# Mutations in a helical minibinder against a Rieske domain protein

An arginine set among acidic loop residues distinguished the binding site on the target, a Rieske (2Fe-2S) domain-containing protein from Alphaproteobacteria. A 70-residue minibinder was modelled against this site, facing it with two helices. All structures and changes in binding came from prediction, not measurement.

Target sequence: MGAPAPMNPARPAPGALLLPIADIGDPEARAVDFRSGDALFSLVIVRRGDLIVAYENDCPHARQPMERPDGRVVMLERKYLVCSAHGASFRLEDGVCVGGPARSGLAPFPVQTRNGVIYAA

Starting binder sequence: QSREARRRRFERNRDGRLRGIREILEEIRRLGDDARLARLRLRVLVDGFEENEEELPAYIREEVERALAQ

Predicted starting complex, target first:
């Protein structure tokens, strides 16, 4: 029986360092992986100007990671993320599904920036 | 994950990616003049084949090329 409290041990806790802003391009969306033992938790981190947001890297259509082999998630027109698995598309700012086979949006992962570093919020 | 691990996962989903292309082509046919975003999504999936050094099957190649030329 799943309660919200049982979490992937690799999921960053609030306050955890995720990524320096200097390590992500502008604009860029990319997979960032976190490991704890055998557990893996993956985020898509998005930068476009002053916008910095993150989503769980888990496309709701088929529960697959969104990135291409180079680790990047395609960004169209600075407006949309496109999952490489089946072409589902999502609004950059809030992950709302706007096209393709997915029936729901991306799961937001709250972040905040401080002193040039992106942290889990 | 390493680039190699991502590549193998990407390769395993080749049939899924082809289904995505076929569905987008149907969407483009249905939308006609309103298919601009669908064509951009098509290019994303097609570029995934190029990046992974894969070829599109012959039976779909001409339709894909025509759709992308618009």

Each round mutated the binder and was compared with its parent, the best design so far.

## The target's charged loop and the edges of the site

Round 1 introduced Arg17Ala/Arg41Glu/Glu51Gln. Arg17 had rested on target Ala85, Arg41 had hydrogen-bonded to the backbone of target Gly87, and Glu51 had formed a salt bridge with target Arg68. The variant came out far behind in the prediction and could not be placed reliably, perhaps because several polar anchors changed together.

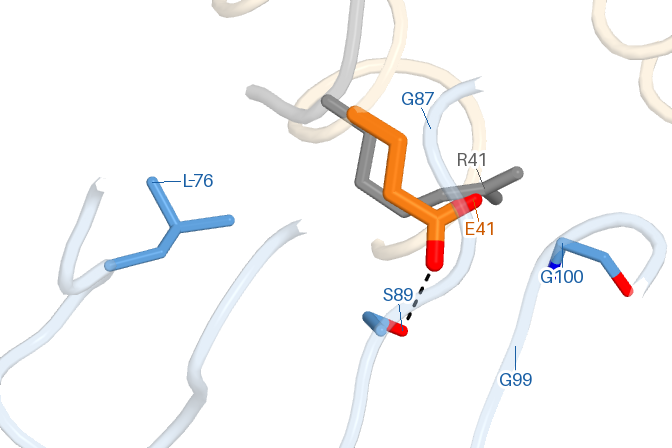
Arg41Glu is shown with the old side chain gray, the new one orange, and target residues including Gly87 and Ser89 blue. In every panel, a dashed line is a polar contact in that particular model; the description keeps to bonds found in a majority of the models.

In round 2, Glu23Val/Glu51Asp replaced one glutamate that grazed target Pro101 and another that paired with target Arg68 but lay near target Asp70. The pair was predicted to boost binding and was carried forward. Val23 made no steady contact, while Asp51 kept the salt bridge without the close approach to Asp70. The shorter acid may have eased repulsion, although neither mutation was tested alone.

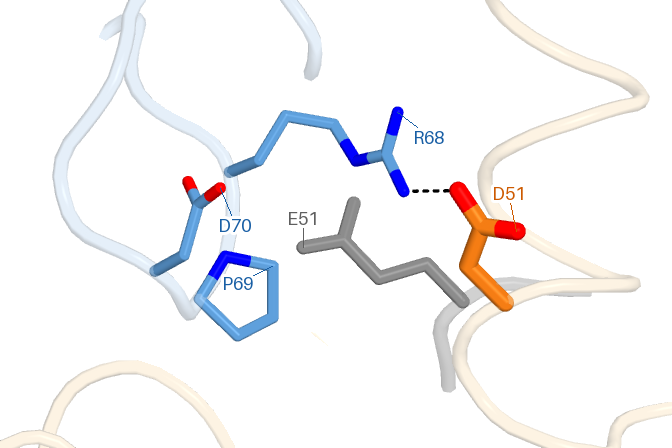
Glu51Asp is shown beside target Arg68, Pro69 and Asp70.

Round 3 tested Arg6Tyr/Gly20Ser/Ile24Ala. Arg6 had formed salt bridges with target Asp33 and Glu67, while Gly20 and Ile24 had brushed target His86 and Gly87, respectively. Predicted binding diminished sharply. Tyr6 lay against target Arg68 and Pro69, and Ser20 hydrogen-bonded to the target's His86 backbone, probably too little to repay two lost salt bridges.

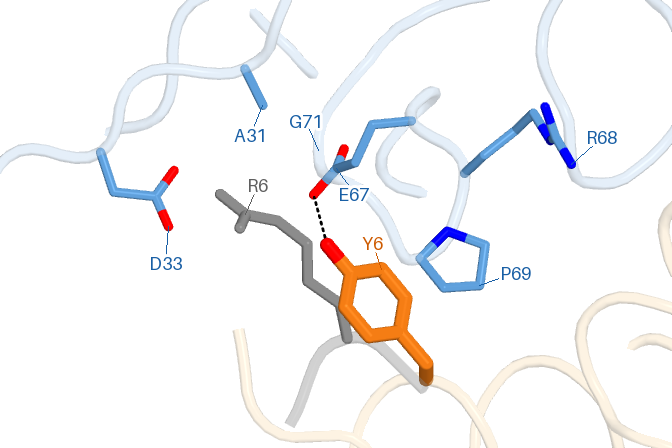
Arg6Tyr is shown with target Asp33, Glu67, Arg68 and Pro69.

Round 4 combined Arg7Lys/Phe10Tyr/Ile24Gln. Phe10 had rested on target Pro69, which Arg7 only skimmed, and Ile24 had grazed target Gly87. This variant came out ahead in the prediction and became the best design so far. Lys7 and Tyr10 both met Pro69, Gln24 lightly touched the nearby target loops, and binder Arg41 switched its hydrogen bond to target Ser89. Better enclosure of the proline may have helped, but no single mutation could be credited.

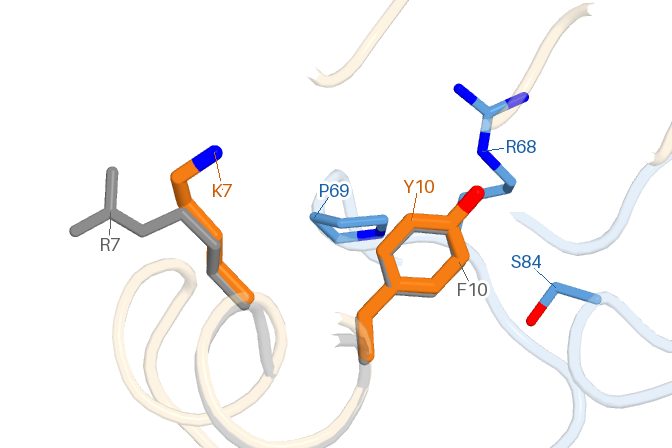
Phe10Tyr and Arg7Lys are shown near target Arg68, Pro69 and Ser84.

In round 5, Arg41Glu/Asp51Ile altered the arginine contacting target Ser89, Gly99 and Gly100 and the aspartate paired with target Arg68. The mutations were predicted to diminish binding greatly, and no dependable pose emerged. Isoleucine's inability to form a salt bridge plausibly compounded the charge reversal.

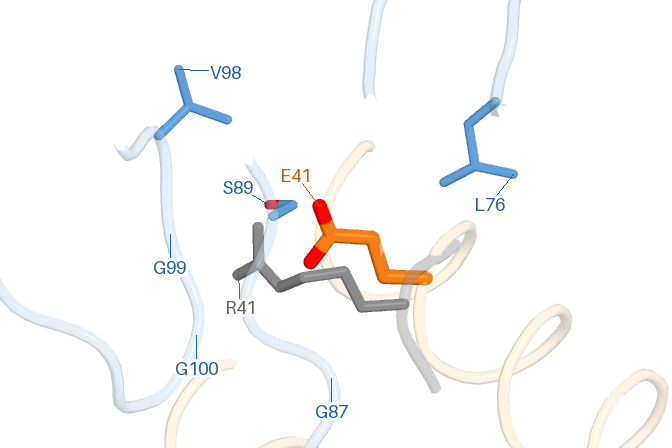
Arg41Glu is overlaid on the earlier design's pose near target Ser89, Gly99 and Gly100.

Round 6 introduced Gln1Met/Arg6Ile/Gly16Pro. Gln1 had made a backbone hydrogen bond to target Asp33, Arg6 had bridged target Asp33 and Glu67, and Gly16 had skimmed target Ala85 and His86. The design fell far behind in the prediction. Met1 made only glancing contacts, Ile6 kept only target Pro69, and Pro16 met His86, while binder Asn13 lost its hydrogen bond to the Ala85 backbone. Lost charge pairing and a proline within the helix were both plausible causes.

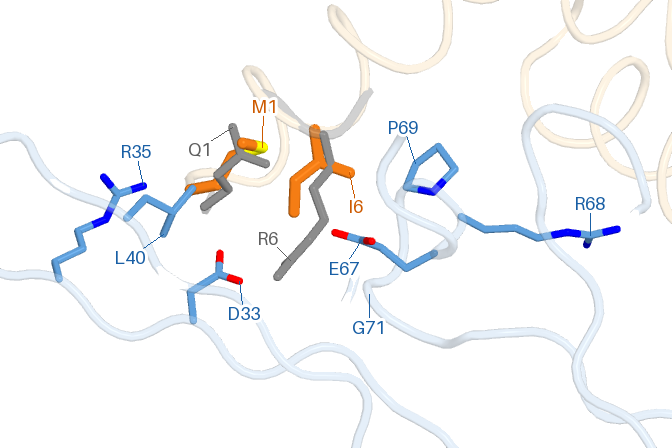
Arg6Ile and Gln1Met are shown with target Asp33, Leu40, Glu67 and Pro69.

## The nonpolar centre and its polar flanks

Round 7 applied Arg3Val/Leu45Gly. Arg3 had lain against target Asp70, and Leu45 against target His86 and Gly87. Binding was predicted to diminish markedly, with no reliable placement of the binder. Glycine probably left a gap and loosened the second helix, though losing Arg3 may also have mattered.

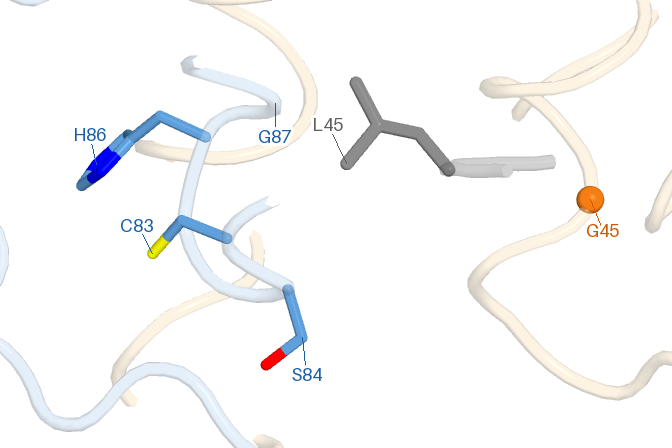
Leu45Gly is overlaid on the earlier design's pose beside target His86 and Gly87.

In round 8, Arg9Trp/Val23Glu replaced an arginine that touched target Pro65 and paired with target Glu67, and a valine that by now rested on target Pro101. The variant came out far behind in the prediction. Trp9 covered target Gln64 and Pro65 without a salt bridge, and Glu23 scarcely reached Pro101. Either loss could have contributed.

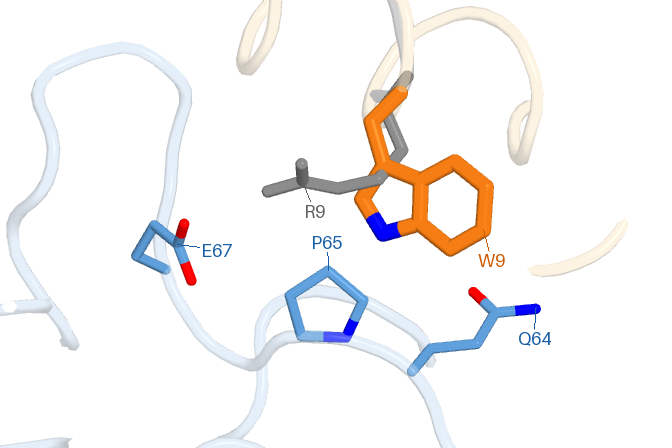
Arg9Trp is shown with target Gln64, Pro65 and Glu67.

Round 9 tested Arg9Ile/Val44Pro, changing the same arginine and the valine seated on target Val74, Leu76 and Val82. Predicted binding diminished steeply, and the complex could not be modelled with confidence. Proline likely distorted the helix at this hydrophobic patch, while isoleucine offered no charge to target Glu67.

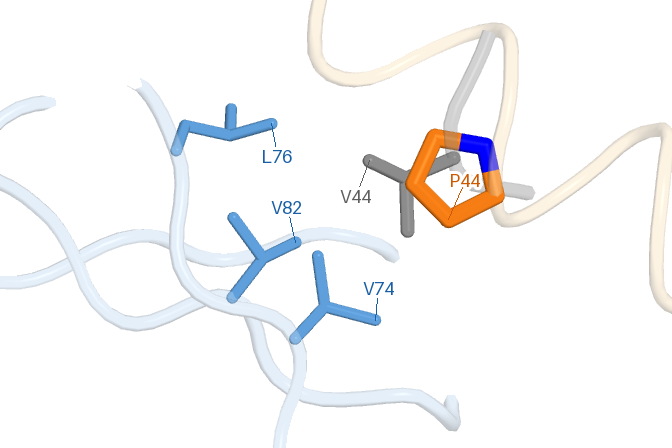
Val44Pro is shown against target Val74, Leu76 and Val82.

Round 10 brought Lys7Ser/Tyr10Phe/Arg41Glu to two residues on target Pro69 and the arginine bonded to target Ser89. The prediction put it far behind. Ser7 hardly reached Pro69, Phe10 met target Arg68 and Pro69, and binder Asn13 lost its bond to target Ala85. Glu41 still hydrogen-bonded to Ser89 and added the target's Gly100 backbone, so any penalty there may have come from charge.

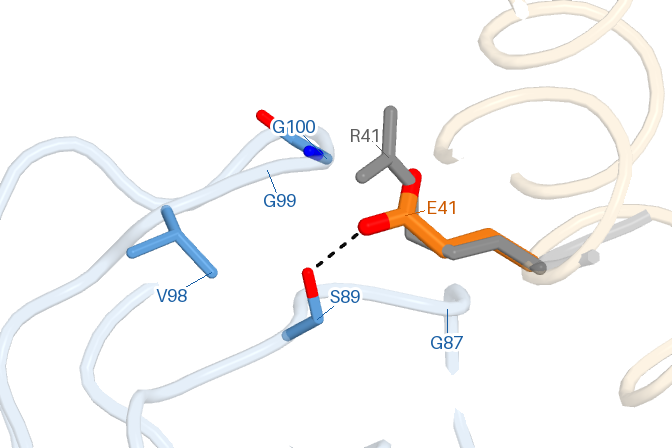
Arg41Glu is shown among target Gly87, Ser89, Gly99 and Gly100.

## The target's His86 loop and neighbouring strand

In round 11, Gly20Ser/Asp51Glu enlarged the glycine grazing target His86 and lengthened the acid paired with target Arg68. These modest substitutions were predicted to diminish binding greatly. Glu51 kept the salt bridge and Ser20 bonded to the His86 backbone, but binder Asn13 lost its bond to target Ala85. The added bulk may have nudged the helices out of their fit.

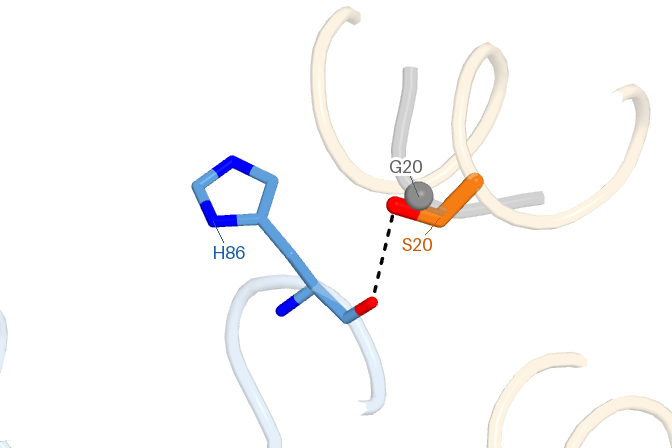
Gly20Ser is shown next to target His86.

Round 12 introduced Arg17Lys/Leu45Phe/Gly48Ala. Arg17 had contacted target Ala85, Leu45 had covered target His86 and Gly87, and Gly48 had brushed target Arg68. The variant came out far behind in the prediction and lacked a trustworthy pose. Crowding by the two larger residues was possible, but there were no contacts to confirm it.

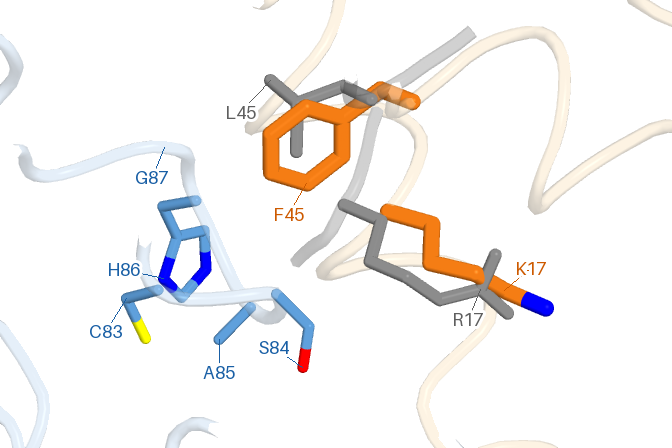
Leu45Phe and Arg17Lys are shown along target Cys83 to Gly87.

Round 13 tested Gln24Ala/Leu37Phe/Leu45Gln. Gln24 had made only light contacts, Leu37 had leaned on target Tyr80, and Leu45 on target His86 and Gly87. The set was predicted to diminish binding severely, and no convincing complex formed. A polar glutamine may have been poorly suited to the space that Leu45 had filled.

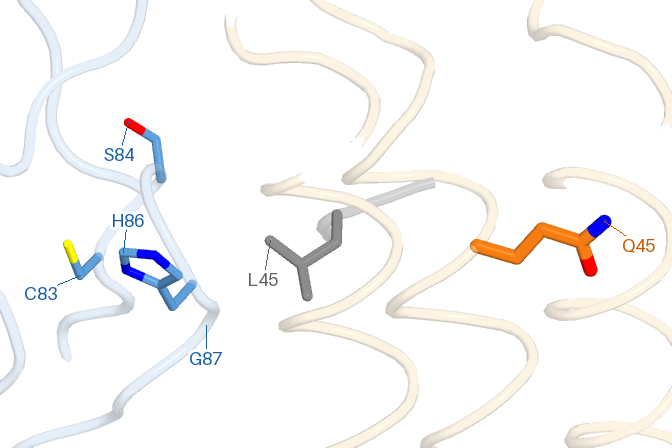
Leu45Gln is overlaid on the earlier design's pose near target Ser84, His86 and Gly87.

In round 14, Leu37Trp/Val44Phe enlarged the residues lying on target Tyr80 and on the hydrophobic patch. The design finished far behind in the prediction. Trp37 spread across target Leu76, Glu77 and Tyr80, but Phe44 missed target Val82. Binder Asn13 and Arg41 lost their hydrogen bonds while Gln24 gained one, suggesting that the rings had altered how the helices sat.

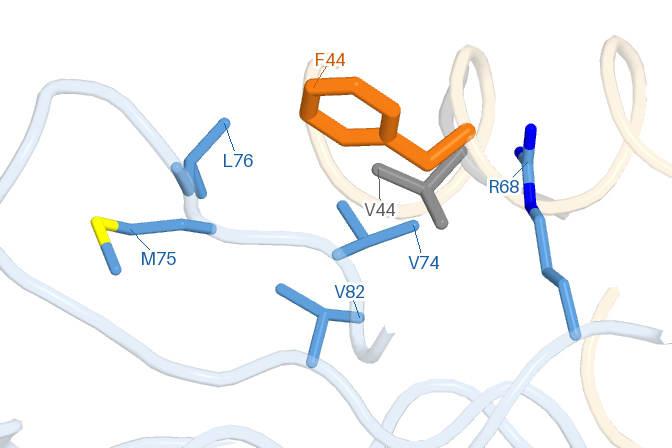
Val44Phe is shown with target Val74, Leu76 and Val82.

## The face of the binder's first helix

Round 15 combined Arg9Trp/Asn13His/Gly48Ala. Arg9 had paired with target Glu67, Asn13 had bonded to the backbone of target Ala85, and Gly48 had skimmed target Arg68. Predicted binding diminished greatly. Trp9 met target Gln64 and Ala85, His13 found no steady partner, and Ala48 grazed target Ser84. Binder Arg6 also lost target Asp33, so the loss of three polar links was a likely cause.

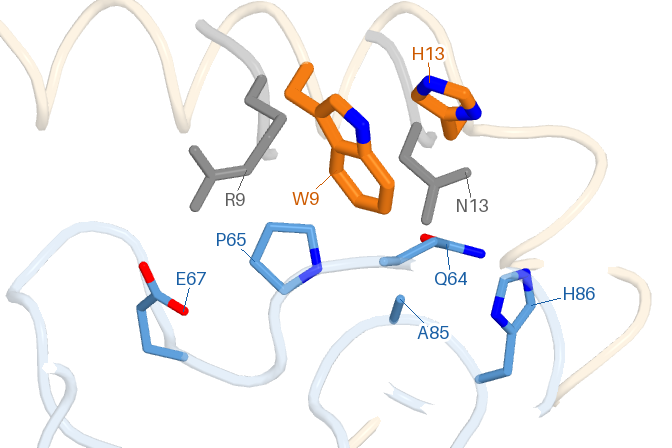
Arg9Trp and Asn13His are shown with target Gln64, Glu67 and Ala85.

Round 16 applied Arg6Thr/Lys7Glu/Leu45Phe to the arginine bridging target Asp33 and Glu67, the lysine on target Pro69 and the leucine on target His86 and Gly87. It came out far behind in the prediction. Thr6 and Glu7 touched Pro69, and Phe45 spanned target Ser84 to Gly87, but binder Asn13 and Arg17 lost target Ala85. The ring's broader contact apparently did not offset these losses and the missing salt bridges.

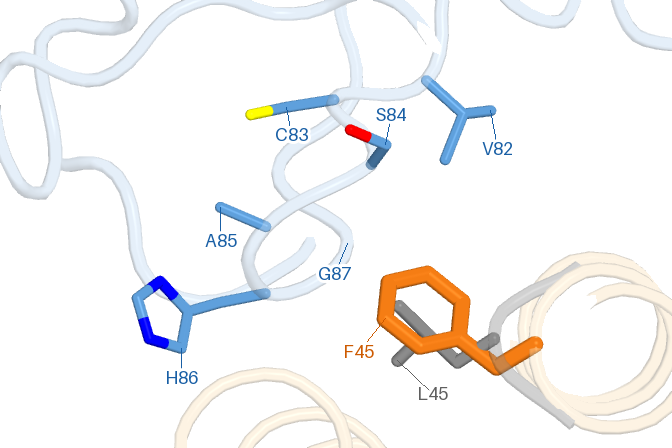
Leu45Phe is shown against target Val82 to Gly87.

Round 17 introduced Gln1Leu/Tyr10Pro/Arg19Leu. Gln1 had contacted target Asp33 and Leu40, Tyr10 had rested on target Pro69, and Arg19 had brushed target His86. Binding was predicted to diminish sharply. None of the new residues held a steady contact, the binder shifted, and its Arg6 lost target Asp33, Pro69 and Gly71. Proline may have disrupted the first helix.

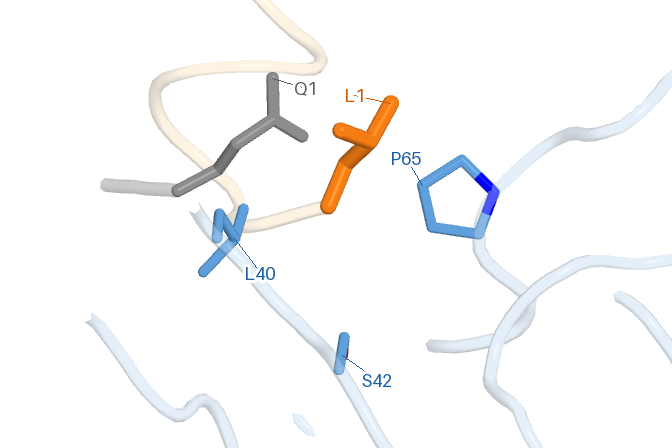
Gln1Leu is shown near target Leu40, Ser42 and Pro65, with the old binder overlaid on the new pose.

## The interface as a whole

The best design overall came from round 4. It carried Arg7Lys/Phe10Tyr/Glu23Val/Ile24Gln/Glu51Asp, had a confidently modelled interface, and came out ahead of the starting binder in the prediction.

Final binder sequence: QSREARKRRYERNRDGRLRGIRVQLEEIRRLGDDARLARLRLRVLVDGFEDNEEELPAYIREEVERALAQ

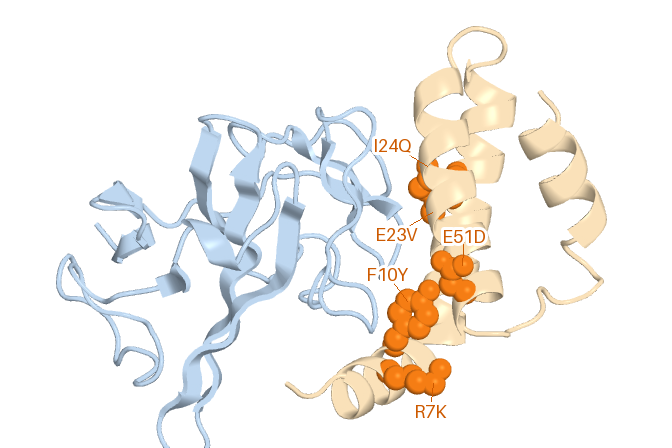
The final complex is shown with the target pale blue, the binder pale orange, and side chains that differ from the start as orange spheres.

Because mutations were always made in groups, the preferences at individual positions remained inferences. On the binder's first helix, the predictions favored arginines at positions 6 and 9 for the acidic patch of target Asp33 and Glu67, lysine and tyrosine at 7 and 10 around target Pro69, and asparagine at 13 to bond to the backbone of target Ala85. Valine at 23 and glutamine at 24 suited the edge near target Pro101.

On the second helix, they favored aliphatic side chains of moderate size: Leu37 on target Tyr80, Val44 on target Val74, Leu76 and Val82, and Leu45 on target His86 and Gly87. These were accompanied by arginine at 41 for target Ser89 and a short acid at 51 that reached target Arg68 while staying clear of target Asp70. The predictions weighed against uncharged replacements at binder positions 6, 9 and 51, glutamate at 41, aromatic rings at 37, 44 and 45, glycine or glutamine at 45, larger residues in place of Gly16, Gly20 and Gly48, and proline within either helix.